The target is a DUF4177 domain-containing protein from Acidobacteriota.

Target sequence: MQFEYLVCQTQYSRVTFANGEWQGSVPLNAGDSQAALDSCPQVWDYLNQAGRAGWQLITAAHATITNEGQTSQVSYQLFLRRERMSDTSF

Starting nanobody, numbered sequentially along the chain: QVQLQESGGGLVQPGGSLRLSCAASGSVFSIFGSGWYRQPPGKQREWVATIPSTGKTYYADSVKGRFAISRDNAKNTVYLQMNDLKPEDTAVYYCNATIIPGGSWGQGTQVTVSS

Folding the sequences together gives this model.
């Protein structure tokens, strides 16, 4: 039995990165960082949609993000997994 | 999995209008944002417009006031209304859907603005 993993970063109540990929539908380089953040899914919406695709939340870990000398206090890593088809040949 | 199919591209004169459509099929309930990108000849793909599931719309500066993105949830279709088209709008237009994880892309539709 094998698992695959999805590791998300959050800022406030929004999922910003998943496995290193930006999750906002407005790109980071659009010149409006607040719009980019606002276009990220809410954590509960993200988890519910991930659950429909078979992802299970394993744990969350508090993360500290430094933003140009400022520390953000509202950030988490979310660790999800789902079972994939066994590739054990036998 | 989500499949996206664009349509509505074509040849149009400067100042003209086109409406692009992006029909989604498959696991459409997993989409939490949709948008349009374009790739002009010899250039990198660039963002055009976005409509997240909240319905608030966002546009690149180069298309503001000329383009309008909208969504019909009953048809699982996203539209891009393009008005006052200019030669620099010539590109292959791609629909994108944000899903978990990553995204899904259409095959693209050619828009050519030329006299």
């Amino acid at each position: 039995m094998q698992f695959e993993y999805l590791v998300c970063q959050t800022q406030y109540s929004r999922v910003t990165f998943a496995n290193g990929e930006w999750q906002g539908s407005v790109p980071l380089n659009a010149g409006d960082s607040q719009a980019a953040l606002d276009s990220c899914p809410q954590v509960w919406d993200y988890l519910n949609q991930a659950g429909r695709a078979g992802w299970q939340l394993i744990t969350a870990a508090h993360a500290t993000i430094t933003n140009e000398g400022q520390t953000s206090q509202v950030s988490y890593q979310l660790f999800l997994r789902r079972e994939r088809m066994s590739d054990t040949s036998f | 999995q989500v499949q996206l199919q664009e349509s509505g591209g074509g040849l149009v004169q400067p100042g003209g209008s086109l409406r692009l459509s992006c029909a989604a099929s498959g696991s459409v309930f997993s989409i939490f944002g949709s948008g349009w990108y374009r790739q002009p000849p010899g250039k990198q793909r660039e963002w055009v417009a976005t409509i997240p599931s909240t319905g608030k719309t966002y546009y690149a500066d180069s298309v503001k006031g000329r383009f309008a993105i909208s969504r019909d949830n009953a048809k699982n279709t996203v539209y891009l209304q393009m008005n006052d088209l200019k030669p620099e709008d010539t590109a292959v237009y791609y629909c994108n859907a944000t899903i978990i994880p990553g995204g899904s892309w259409g095959q693209g539709t050619q828009v050519t603005v030329s006299s």

All structures and effects on binding described here are a prediction model's estimates, presumably reasonable but never measured.

The first mutant, I100V in the nanobody's CDR3, was computed to be neutral. Isoleucine had packed against Y46, Q49 and A50 on a target helix. Valine, one carbon smaller, kept Y46 and A50, so the extra reach seemed dispensable. The starting design remained the current lead.

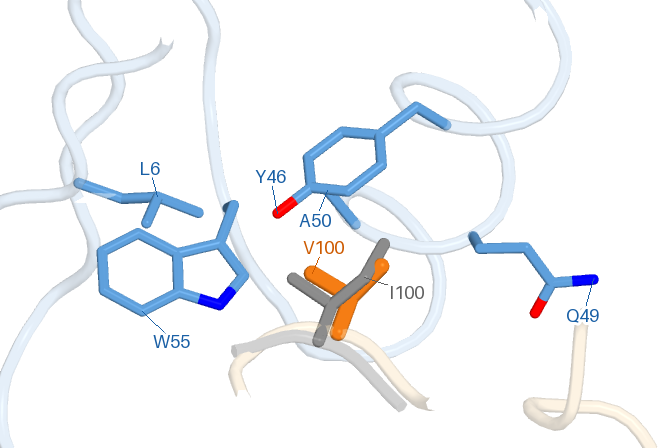
I100V beside target Y46, Q49 and A50, with the old side chain gray, the new one orange and target residues blue. Each close-up shows one of several predicted models, with close polar atoms joined by dashes; only those that persist from model to model count as bonds in the text.

F29E, in CDR1, also made no appreciable computed difference and was not kept. Packing against target R52 gave way to a backbone hydrogen bond with target Q49. Since even a charged replacement was tolerated, the ring probably contributed little.

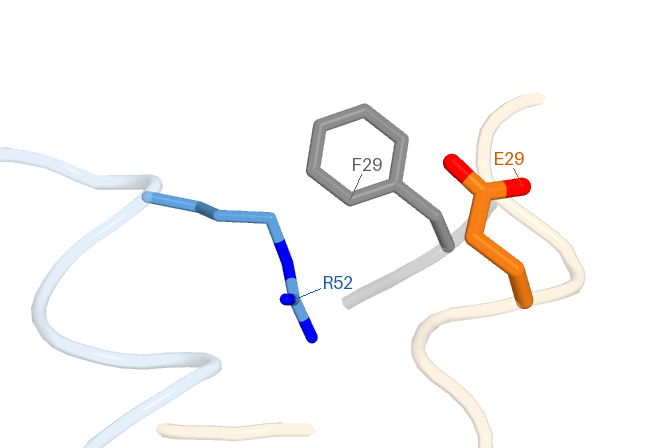
F29E near target R52.

In CDR2, Y58N was computed to be unfavorable. Tyrosine had rested on target V26 and A35, a nonpolar patch that a short, polar asparagine would cover poorly. The mutant could not be placed reliably, leaving its contacts unknown.

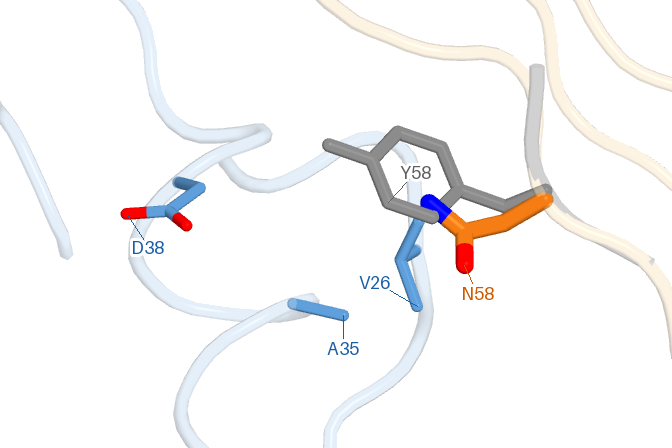
Y58N laid onto the earlier design's pose, with target V26, A35 and D38.

The combination F32L/Y58E/I100F/G102N came out unfavorable in the prediction. F100 reached further, to target L6, A53 and W55, and N102 hydrogen-bonded to target E21 and Q23. However, L32 lost target Y46, E58 made no lasting contact, and framework W47 lost target A30. The losses may have outweighed the gains, but no single mutation could be blamed.

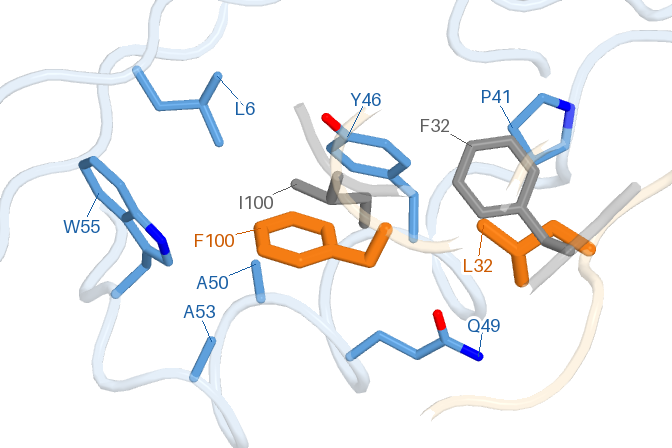
I100F and F32L among target L6, P41, Y46, Q49 and W55.

F32R, in CDR1, was likewise computed to be unfavorable. Phenylalanine had lain against target P41, Y46 and Q49, whereas arginine retained only P41. A flexible, charged side chain was probably a poor substitute for a flat ring against proline and tyrosine.

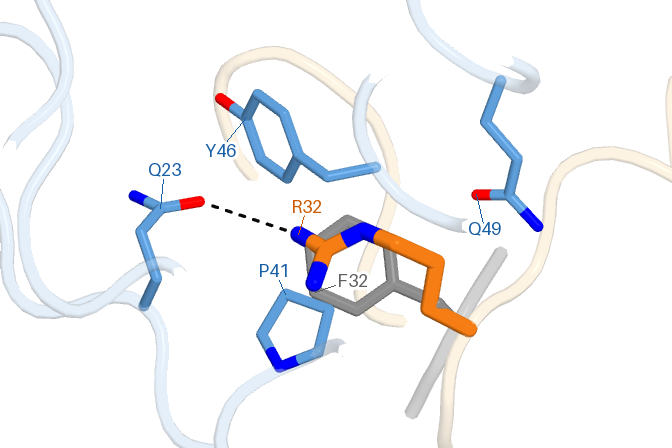
F32R with target P41, Y46 and Q49.

For S30M/F32L/G33S/P101L, the computed effect was neutral. This time L32 preserved all of phenylalanine's partners. S33 hydrogen-bonded to target S25, L101 packed on target L6 and N19, and M30 only grazed the surface. Leucine could thus serve at position 32 in some company, although the other mutations may have masked a cost. The current lead stood.

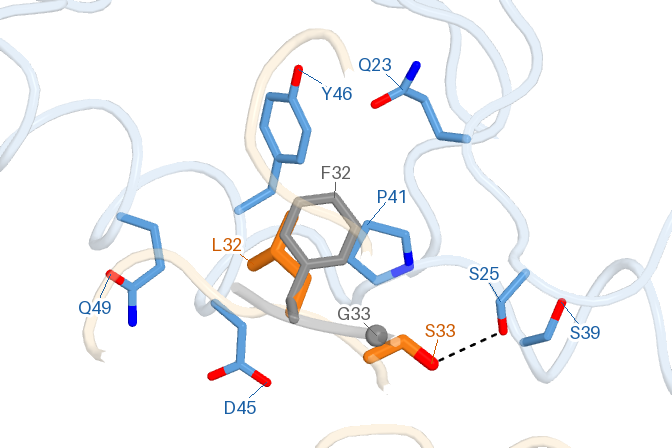
F32L and G33S with target S25, P41, Y46 and Q49.

On its own, F32I was computed to be unfavorable. Isoleucine held target P41 and Y46 but lost Q49. Greasiness alone was apparently insufficient, and branching close to the backbone may have kept it from spanning the patch.

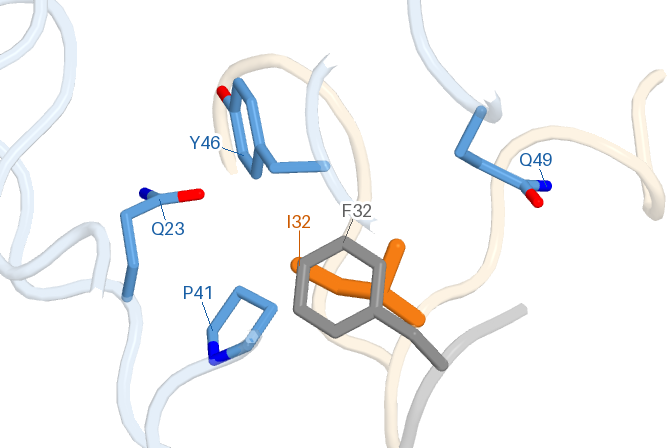
F32I with target P41, Y46 and Q49.

Next door, I31L had an unfavorable computed effect and yielded no dependable pose. Isoleucine had only brushed target Q49, so the contacts did not explain the result.

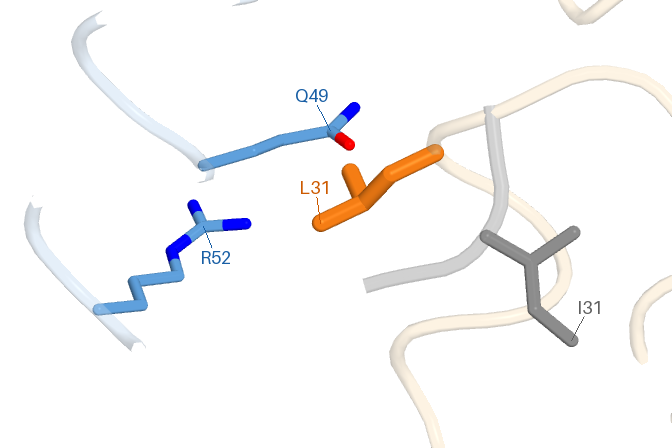
I31L laid onto the earlier design's pose, near target Q49 and R52.

P52L, in CDR2, was computed to be strongly favorable and became the current lead. Leucine packed on target S39, as proline had, while in CDR3, T98 gained a hydrogen bond to target S25 and P101 settled against target L6. The larger side chain, or a backbone freed from proline's ring, may have let the whole nanobody seat better.

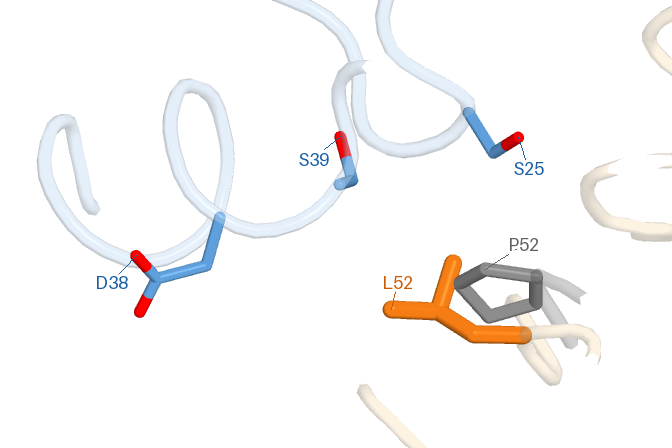
P52L with target S25, D38 and S39.

On this new background, Y58F was computed to be neutral and was set aside. The ring still covered target V26 and A35, suggesting that tyrosine's hydroxyl was unnecessary. Elsewhere, the nanobody's K56 gained a salt bridge to target D38, and P101 lost target L6.

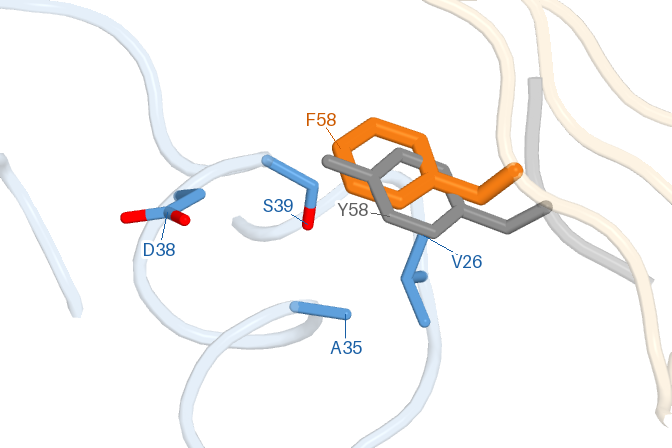
Y58F with target V26, A35, D38 and S39.

The prediction for P101G was favorable, and this mutant took over as the current lead. Proline's packing on target L6 was replaced by backbone hydrogen bonds to target Q23 and Y46, and T98 also packed on Q23. Proline has no amide hydrogen to donate and restricts the backbone, so removing it plausibly let CDR3 meet these polar partners.

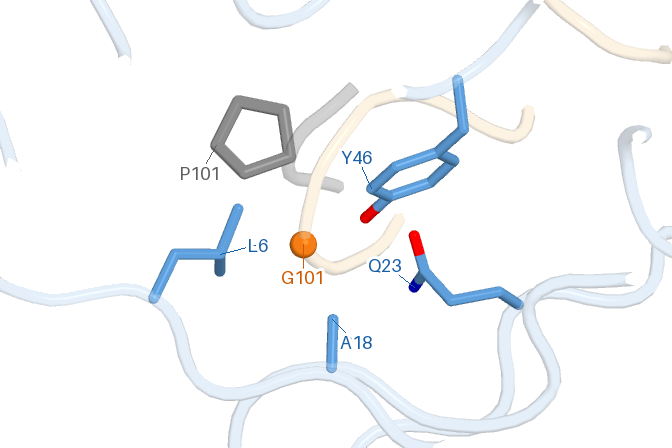
P101G with target L6, Q23 and Y46.

T54S/K56R/Y58F/T98N left the computed binding about the same and was not carried forward. R56 formed a salt bridge with target D38, which F58 also touched, while position 54 stayed out of contact. N98 kept the hydrogen bond to target S25 and added one to the backbone of target Q23. Against this, G101 lost its hydrogen bonds and F29 left target R52, so the changes may have cancelled.

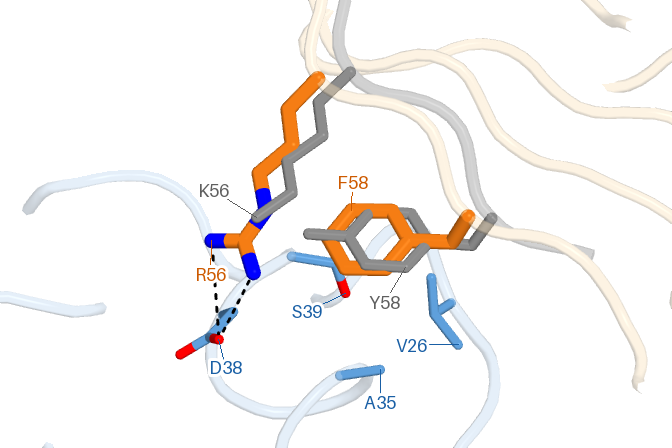
Y58F and K56R with target V26, A35 and D38.

F29K/G33S/T98I/I99E was computed to be strongly unfavorable. I98 packed on target Q23 and S25 but lacked the hydroxyl that had bonded to S25, although S33 now bonded there. K29 gave up packing on target R52 and the backbone bond to target Q49, E99 remained peripheral, and G101 lost its bond to Q23. A disrupted polar network was a plausible cause, but the mutations were not tested separately.

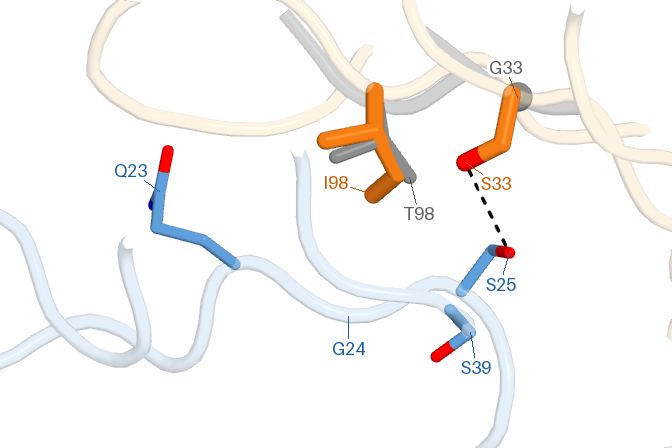
T98I and G33S with target Q23, G24 and S25.

Together, S34T/Y58F/I100V/G102V were computed to be favorable, giving a new current lead. F58 extended beyond target V26 and A35 to D38 and S39. V102 packed on target E21, which glycine had only skimmed, and F32 added target D45. V100 kept isoleucine's partners, and T34 made no stable contact. Broader packing may have outweighed the loss of F29 on target R52 and of T98's packing on target Q23. Y58F and I100V had each been neutral on earlier backgrounds, so the credit belonged to the set.

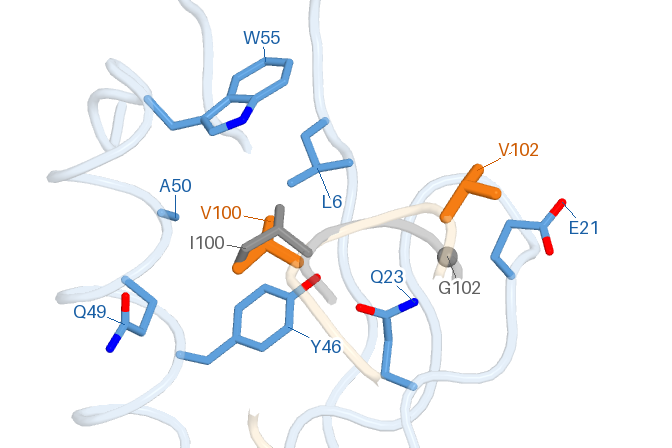
I100V and G102V with target E21, Y46, Q49 and A50.

G101S was neutral by computation and was not retained. Serine made the same backbone hydrogen bonds to target Q23 and Y46, suggesting that the available backbone mattered more than glycine itself. K56 gained a salt bridge to target D38, while F58 lost target S39 and V102 lost target E21.

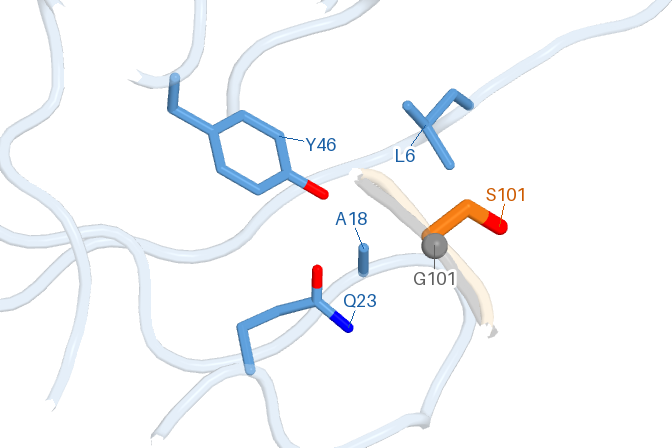
G101S with target L6, Q23 and Y46.

The computed effect of F58L was strongly unfavorable. Leucine scarcely reached target V26 and A35 and lost D38 and S39. Despite some new contacts elsewhere, F32 lost target Y46 and framework Y37 lost its packing on target P27. The broad ring had probably helped to position the whole nanobody.

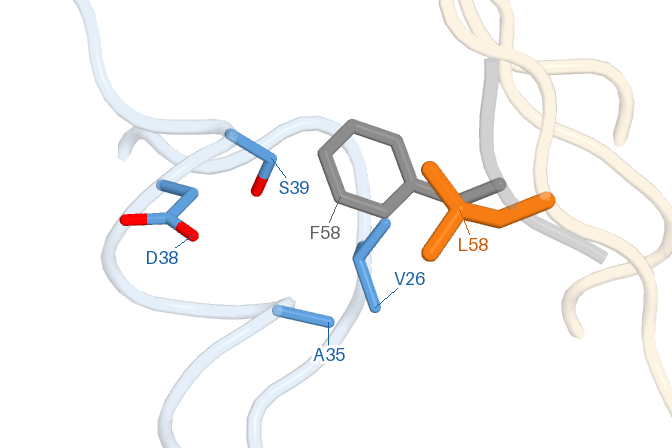
F58L with target V26, A35, D38 and S39.

The reversion F58Y was computed to be neutral, leaving the current lead unchanged. Tyrosine covered target V26 and A35 without D38 or S39. Both aromatic residues therefore seemed acceptable, with the nonpolar patch the more important contact.

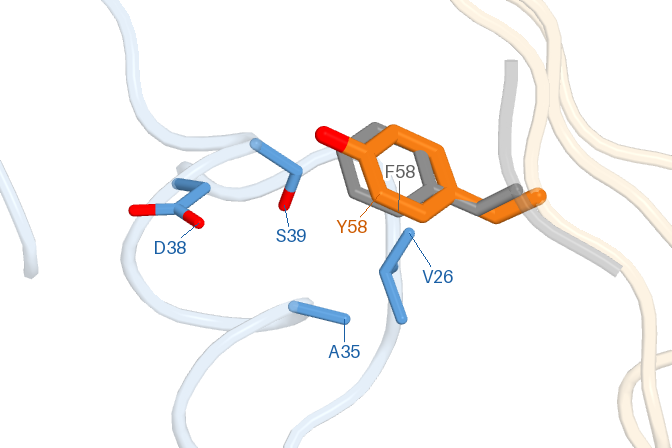
F58Y with target V26, A35, D38 and S39.

T50Q, in CDR2, was computed to be strongly unfavorable. Threonine had hydrogen-bonded to the backbone of target S25 while packing on S25 and V26. The longer glutamine may not have fitted this close approach, though the lack of a trustworthy pose left that uncertain.

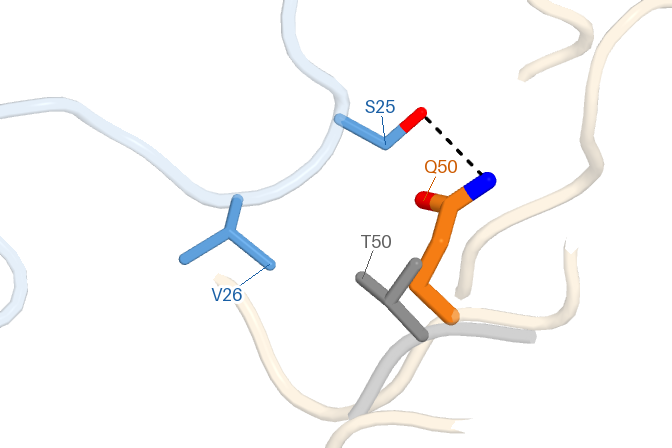
T50Q laid onto the earlier design's pose, with target S25 and V26.

The best design overall carried S34T/P52L/Y58F/I100V/P101G/G102V. It was computed to be far more favorable than the start, with a confidently predicted interface.

Final sequence: QVQLQESGGGLVQPGGSLRLSCAASGSVFSIFGTGWYRQPPGKQREWVATILSTGKTFYADSVKGRFAISRDNAKNTVYLQMNDLKPEDTAVYYCNATIVGVGSWGQGTQVTVSS

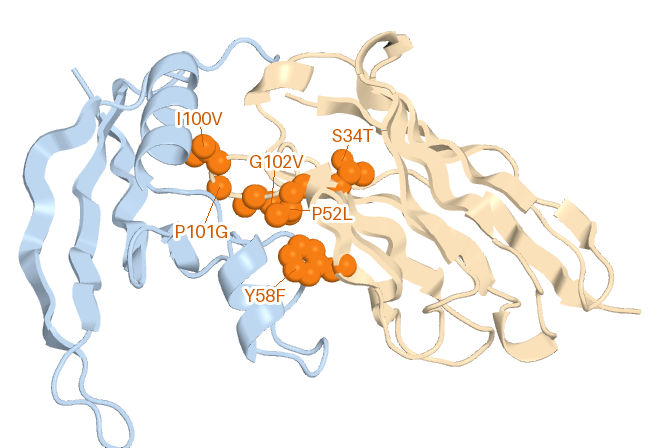
The final complex, with the target pale blue, the nanobody pale orange and the side chains that differ from the start as orange spheres.

For this target, the predictions favored an aromatic ring at nanobody position 58, either phenylalanine or tyrosine, over target V26 and A35. Beside it, framework W47 and Y37, never varied, covered the target loop around P27. Phenylalanine was the most dependable choice at 32, against target P41, Y46 and Q49, and valine or isoleucine sufficed at 100, against target Y46 and A50. Leucine at 52, on target S39, was strongly preferred to proline.

The polar side of the interface favored compact hydrogen-bonding residues facing target S25: threonine at 50, and threonine or possibly asparagine at 98. Glycine or serine at 101 let the backbone bond to target Q23 and Y46. A salt bridge to target D38 brought no evident benefit. The predictions argued against nonaromatic residues at 58, arginine or isoleucine at 32, leucine at 31, glutamine at 50, proline at 52 or 101 and, less certainly, a nonpolar residue at 98.